Designing a nanobody against a CdvA-like coiled-coil protein

The target, a CdvA-like coiled-coil domain-containing protein from the TACK group: MSVLNKIKSFFTKLFGTKQSAVGTVVEEKKEMHPLEVKMRELLKEKEIIRAEIENLEKLYDSGSITAMEHDKLMREKINKILEINREIAEIKRQLATEGILV

The starting nanobody: QVKLQESGGGLVQPGESLTLSCAVSVRRLFLYTFGWYRQAPGKQREMVASILGNGAIDYLDSVKGRFTVSRDNTKNTVKLQMNSLKPEDTAIYYCNAGSVWDDDSESYWGQGTQVTVSS

Modelled complex:
Amino acid sequence: MSVLNKIKSFFTKLFGTKQSAVGTVVEEKKEMHPLEVKMRELLKEKEIIRAEIENLEKLYDSGSITAMEHDKLMREKINKILEINREIAEIKRQLATEGILV
Amino acid sequence: QVKLQESGGGLVQPGESLTLSCAVSVRRLFLYTFGWYRQAPGKQREMVASILGNGAIDYLDSVKGRFTVSRDNTKNTVKLQMNSLKPEDTAIYYCNAGSVWDDDSESYWGQGTQVTVSS
């Protein structure tokens, strides 16, 4: 993590939330890095899976599915979460080399 | 929120075995990644073994084949079996957990247990 990357991240954040000092109408324009867009999509997908897991737990607790069915379905969901987490971690590393803090 | 308590450390001779245990305060251990870390005096803490929620396991190269990590969801424990111990394995061993929901900045640590392998 270099000082230059932190400086770039600071300016990127400032541009995204910039306030004009010259009395013009301040518009918050967010030009998102493509990797930031992808990361947001991955986070949304993870939230969907979280809701699915909560529903699976309710079904298991109520006896509506067997332990075998629960294990199979839960393992599939956990595998997907772990893959999403790996993708997010890689995106964060790439953004950090470009000085973008997330 | 998550509490971890290690046990099973001690003083042993080279070539002997120890089993470390980590009592975990949460249920549904598949929602967590667990790791065993160690820190010798004057050295950086290093990951020794990890077990992901899906059961995938990884080891530090220098302990591979000698150490085995396992998880027991019914007893809410994570264990590290350490065989063929060497003086260089002497360290404080820590259990670590991170929820699959939290980002990589949030993790939980135990207080550690001392393992000493005499020379």

The site is helical. It offers the target's hydrophobic I53, M74, I78, I81 and L82, alongside polar N79 and N85 and charged K46, R50, E54, E57 and K92. The nanobody meets it through R28 and F30 in CDR1, L52 and N54 in CDR2, and V100 and W101 in CDR3. Numbering is sequential along each chain and follows no antibody scheme.

All structures and binding effects here are computed predictions, not experimental findings. Each design mutates the current lead, initially the starting nanobody, and is compared with it.

1. Problem: Identify the impact of T33N, W101L and D102G on binding strength. Solution: Predicted binding strength decreases. In CDR3, L101 keeps the tryptophan's contacts with target R50, I53 and I81. Its backbone hydrogen-bonds to target R50, and that of G102 to target K46, while N33 in CDR1 grazes target L82. These added contacts do not explain the decline, and the mutations are dropped.

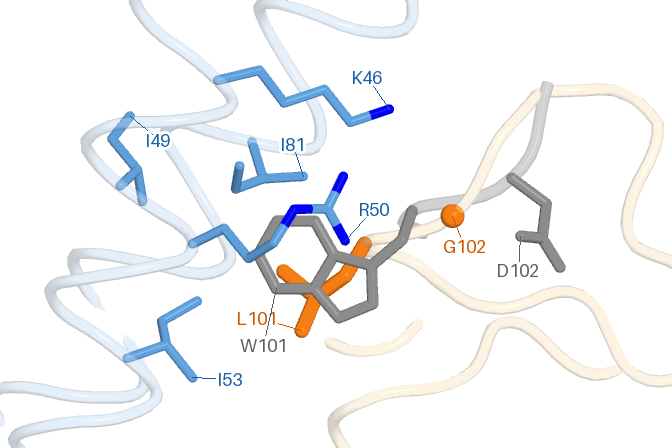
W101L and D102G near target K46, R50, I53 and I81, with old side chains gray, new ones orange and target residues blue. The close-ups each come from a single predicted structure, whose polar contacts are dashed; the text goes by what most predictions agree on, which may be fewer bonds.

2. Problem: Suppose R28A, L52Y and G53D are introduced. What happens to binding? Solution: It would probably weaken greatly, and no reliable pose emerges. Alanine cannot reproduce R28's salt bridge to target E57. In CDR2, tyrosine adds bulk where L52 meets target L82, and aspartate puts charge beside hydrophobic target I78 and L82. Any of these could be responsible.

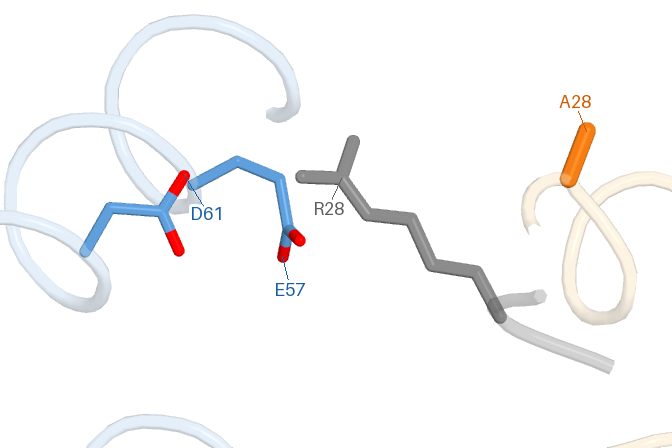
R28A laid onto the earlier design's pose, near target E57 and D61.

3. Problem: Assume R28K, L52R and N54S are introduced. Is binding predicted to drop? Solution: Yes, it is predicted to drop, and the pose shifts. K28 keeps the positive charge but loses the salt bridge to target E57. R52 still lies against target L82. S54 retains the hydrogen bond to target N79 but gives up asparagine's contacts with target R75 and L82. Similar chemistry does not guarantee the same contacts.

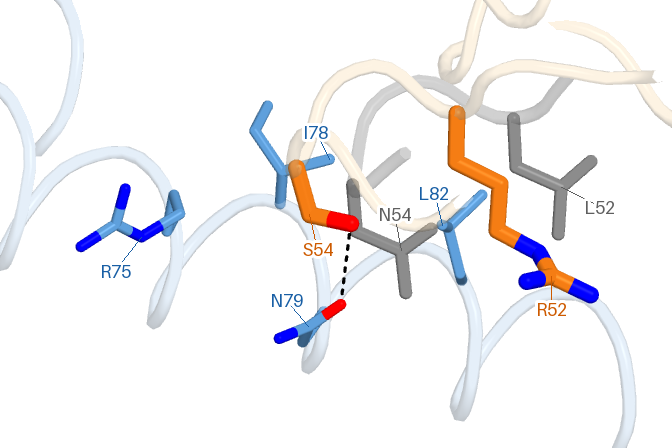
N54S and L52R near target R75, I78, N79 and L82.

4. Problem: Identify the impact of F30Y, T33N and V100I. Solution: Predicted binding strength increases. V100 packs against target I81, whereas I100, one carbon larger, also covers target I78 and L82 and keeps the backbone hydrogen bond to target N85. Y30 trades contact with target H70 for a hydrogen bond to target E57, and N33 brushes target L82. Fuller hydrophobic packing plausibly helps, though no mutation is tested alone. This becomes the current lead.

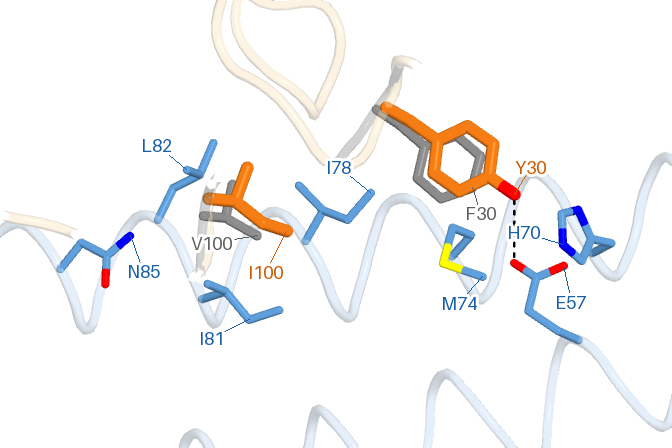
V100I and F30Y near target E57, M74, I78, I81, L82 and N85.

5. Problem: Suppose Y30F, N54S and I100P are introduced. How does binding respond? Solution: It would probably become much weaker, with no dependable pose. Proline lacks a backbone NH and restricts the loop, which could disturb I100's packing and its bond to target N85. Y30's hydroxyl and N54's amide, which bond to target E57 and N79, also disappear, so the cause remains uncertain.

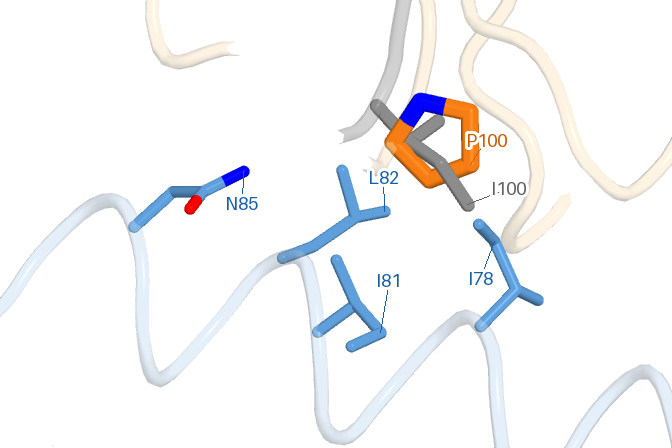
I100P near target I78, I81, L82 and N85.

6. Problem: Assume Y30Q, G53D and I100N are introduced. Is binding predicted to drop? Solution: Yes, sharply, and the nanobody cannot be placed with confidence. All three mutations bring polar or charged groups to positions bordering target I78. The likely cost is that they must shed water against a hydrophobic surface with few bonding partners.

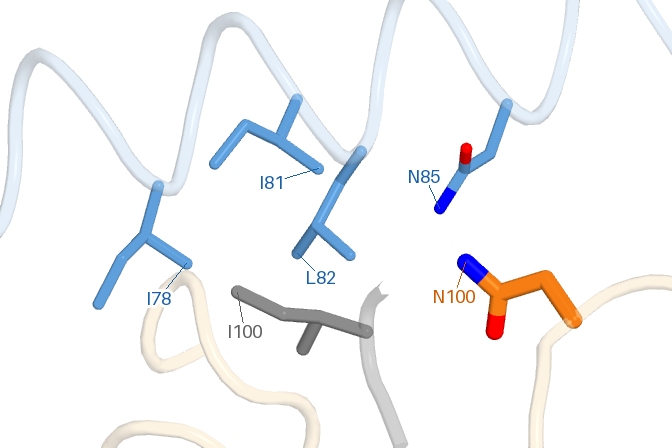
I100N laid onto the earlier design's pose, near target I78, I81, L82 and N85.

7. Problem: Identify the impact of R28I, Y30P and I100H. Solution: Predicted binding strength decreases steeply, and the pose is uncertain. Neither I28 nor P30 offers the charge or hydroxyl that engages target E57 in the current lead. Histidine's flat, polar ring may also fit poorly where I100 nestles against target I78, I81 and L82.

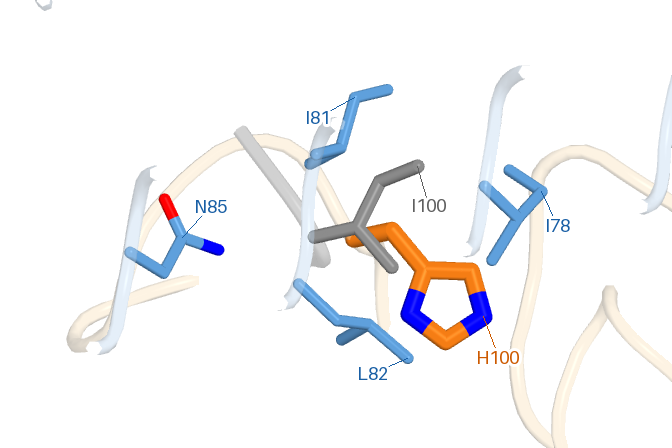
I100H near target I78, I81, L82 and N85.

8. Problem: Suppose G53S, N54T and D102V are introduced. What happens to binding? Solution: It would probably weaken severely, with no trustworthy pose. Serine places a hydroxyl near target I78 and L82, and threonine replaces the amide that bonds to target N79 with a shorter, branched group. D102 has no steady target contact to lose, though valine could alter CDR3's shape. These explanations are tentative.

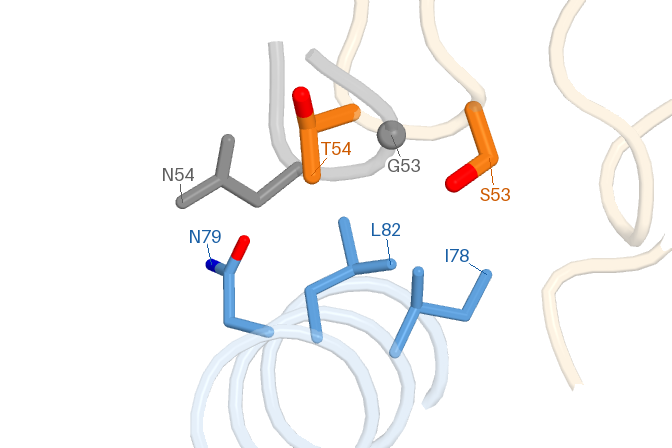
N54T and G53S near target I78, N79 and L82.

9. Problem: Assume G53A, I57T and W101L are introduced. Is binding predicted to drop? Solution: No, it is predicted to rise. Like glycine, A53 skims target I78 and L82, while T57 in CDR2 makes no lasting contact. L101 loses the tryptophan's packing against target I53 and I81, and its backbone bond moves from target K46 to R50. Elsewhere, R28 gains a salt bridge to target E54 and L31 reaches target I78, though several other contacts lapse. The benefit may come from this resettling, since W101L also appears in the weaker-predicted design 1. This becomes the current lead.

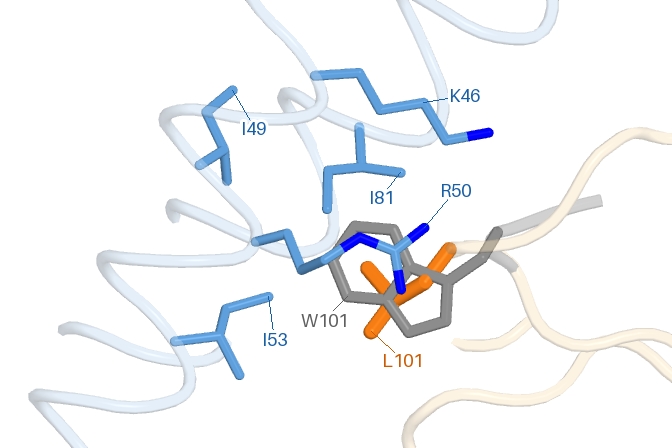
W101L near target K46, R50, I53 and I81.

10. Problem: Identify the impact of A53V, N54L and I100L. Solution: Predicted binding strength decreases greatly. L54 packs against target I78 and L82 but cannot keep asparagine's hydrogen bond to target N79. V53 only grazes target I78. L100 retains isoleucine's packing partners yet loses a backbone bond to target K46, and R28's bridge to target E54 also goes. Added hydrophobic bulk apparently does not repay the lost polar contacts.

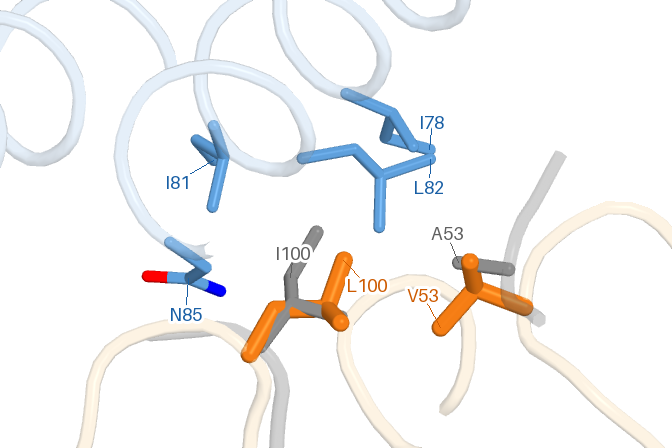
I100L and A53V near target I78, I81, L82 and N85.

11. Problem: Suppose Y30N, N54D and I100S are introduced. How does binding respond? Solution: It would probably be far weaker, and no convincing pose is found. Small polar groups replace Y30 against target M74 and I100 against target I78, I81 and L82. Aspartate resembles N54 in shape but brings charge next to target L82. Lost hydrophobic cover and buried charge are both plausible causes.

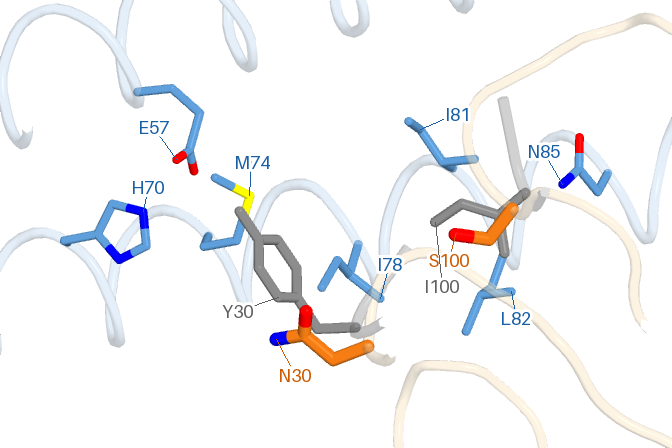
I100S and Y30N laid onto the earlier design's pose, near target E57, M74, I78, I81 and L82.

12. Problem: Assume Y30S, D103N and S105D are introduced. Is binding predicted to drop? Solution: No, it is predicted to stay about level. S30 gives up the tyrosine's contacts with target E57 and M74. In CDR3, N103 exchanges a salt bridge to target K92 for packing against target L43 and a hydrogen bond to target K46, while D105 lightly touches K92. Gains may offset losses, and a ring at binder position 30 seems dispensable here. The current lead stays.

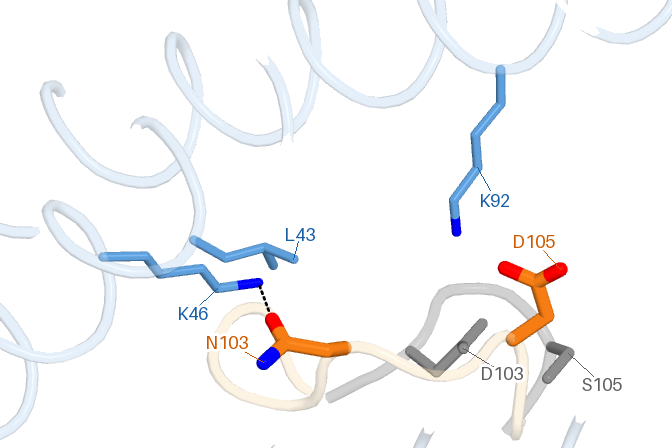
D103N and S105D near target L43, K46 and K92, with the old binder laid onto the new pose.

13. Problem: Identify the impact of L29F, Y30F and S99N. Solution: Predicted binding strength increases. F30 stays against target M74 without the tyrosine's bond to target E57, so that bond appears unnecessary. Positions 29 in CDR1 and 99 in CDR3 make no steady target contact before or after. L101 gains target I53, while I100 loses its backbone bond to target K46. The contacts leave the gain largely unexplained, though loop shape may contribute. This becomes the current lead.

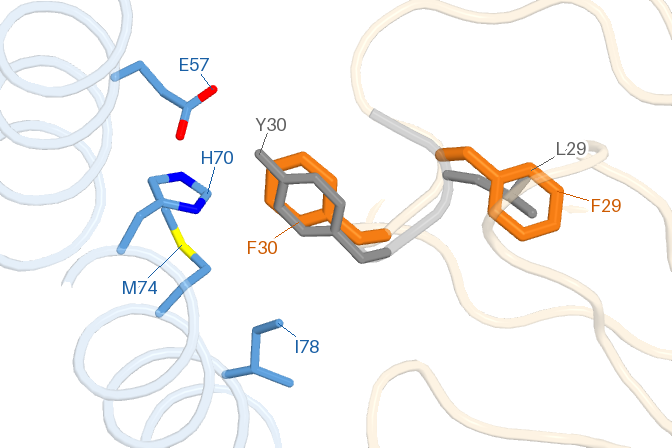
Y30F and L29F near target E57, H70, M74 and I78, with the old binder laid onto the new pose.

14. Problem: Suppose R28V, F30H and A53G are introduced. What happens to binding? Solution: It would probably weaken. V28 still touches target E57, but the salt bridge to target E54 passes to binder R27. H30 keeps target M74 and adds target I78 and a hydrogen bond to target D71, while G53 slips away from target L82. The decline may reflect losses in CDR3, where L101 leaves target I53 and both D103 and D104 release target K92.

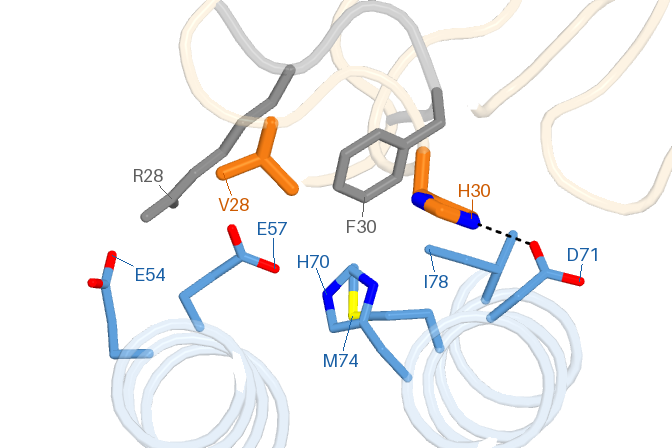
F30H and R28V near target E54, E57, D71, M74 and I78.

15. Problem: Assume R28M, A53G and I100V are introduced. Is binding predicted to drop? Solution: Yes, a drop is expected. Uncharged M28 rests against target E57, and binder R27 again takes over target E54. G53 keeps alanine's light contacts, but V100 no longer reaches target I78. L101 also loses target I53, and D103 its bridge to target K92. Thinner packing and weaker charge pairing could both contribute.

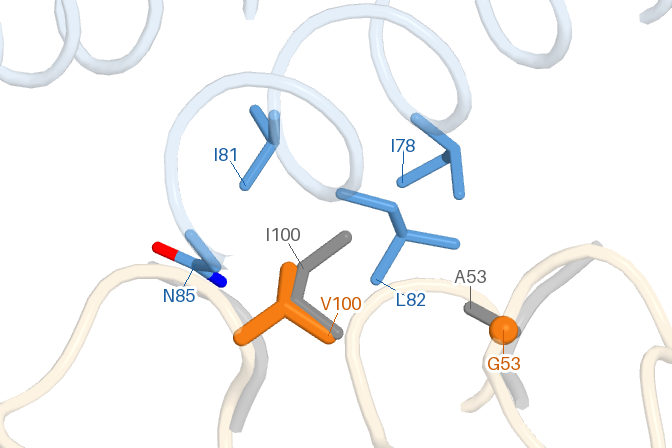
I100V and A53G near target I78, I81, L82 and N85.

16. Problem: Identify the impact of N33Q, A53S and L101S. Solution: Predicted binding strength decreases sharply, and the pose moves. S101 holds on to target R50 but loses leucine's packing against target I53 and I81. S53 still skims target I78 and L82, while Q33 meets target F10, outside the site. D103 switches to target R50, and both bridges to target K92 vanish. Losing a hydrophobic anchor may let the nanobody slide.

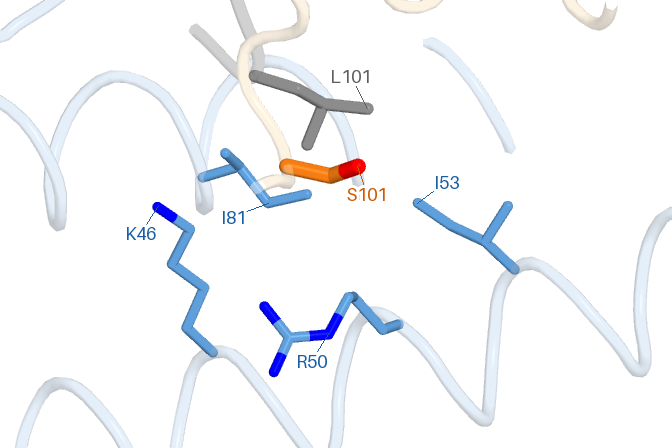
L101S near target K46, R50, I53 and I81.

The best design overall is design 13: QVKLQESGGGLVQPGESLTLSCAVSVRRFFLYNFGWYRQAPGKQREMVASILANGATDYLDSVKGRFTVSRDNTKNTVKLQMNSLKPEDTAIYYCNAGNILDDDSESYWGQGTQVTVSS

It carries L29F, T33N, G53A, I57T, S99N, V100I and W101L, with position 30 back to phenylalanine. Its modelled interface is confident, and it is predicted to bind far better than the starting nanobody.

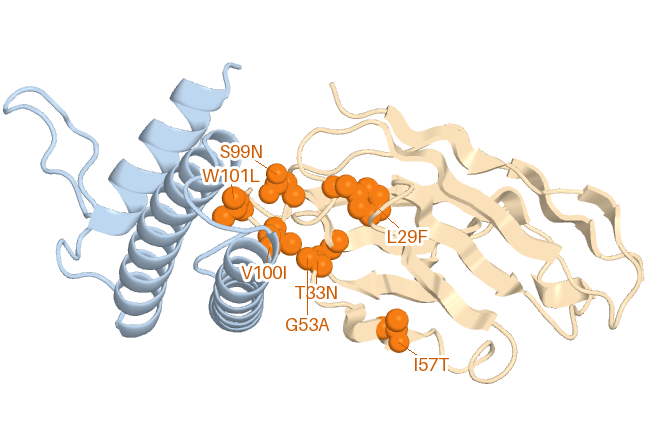
The final complex, with the target pale blue, the binder pale orange and side chains that differ from the start as orange spheres.

What does this target want? Because the mutations come in groups, preferences at single positions are inferences. The predictions favor a hydrophobic center, with binder I100 against target I78, I81 and L82 and its backbone bonded to target N85. Binder L101 covers target R50, I53 and I81, and L31 adds cover on I53 and I78. Binder position 30 is more forgiving, with phenylalanine against target M74 in the best design.

Around that center, the predictions favor matched polar partners: binder R28 by target E54 and E57, binder N54 bonded to target N79, and the acidic D102, D103 and D104 of CDR3 paired with target R50 and K92. Binder position 53 does best small and nonpolar, as alanine. The changes to avoid are proline or polar residues at binder position 100, serine at 101, polar or larger side chains at 53, and replacements of R28 or N54, all of which appear only in designs predicted to bind more weakly.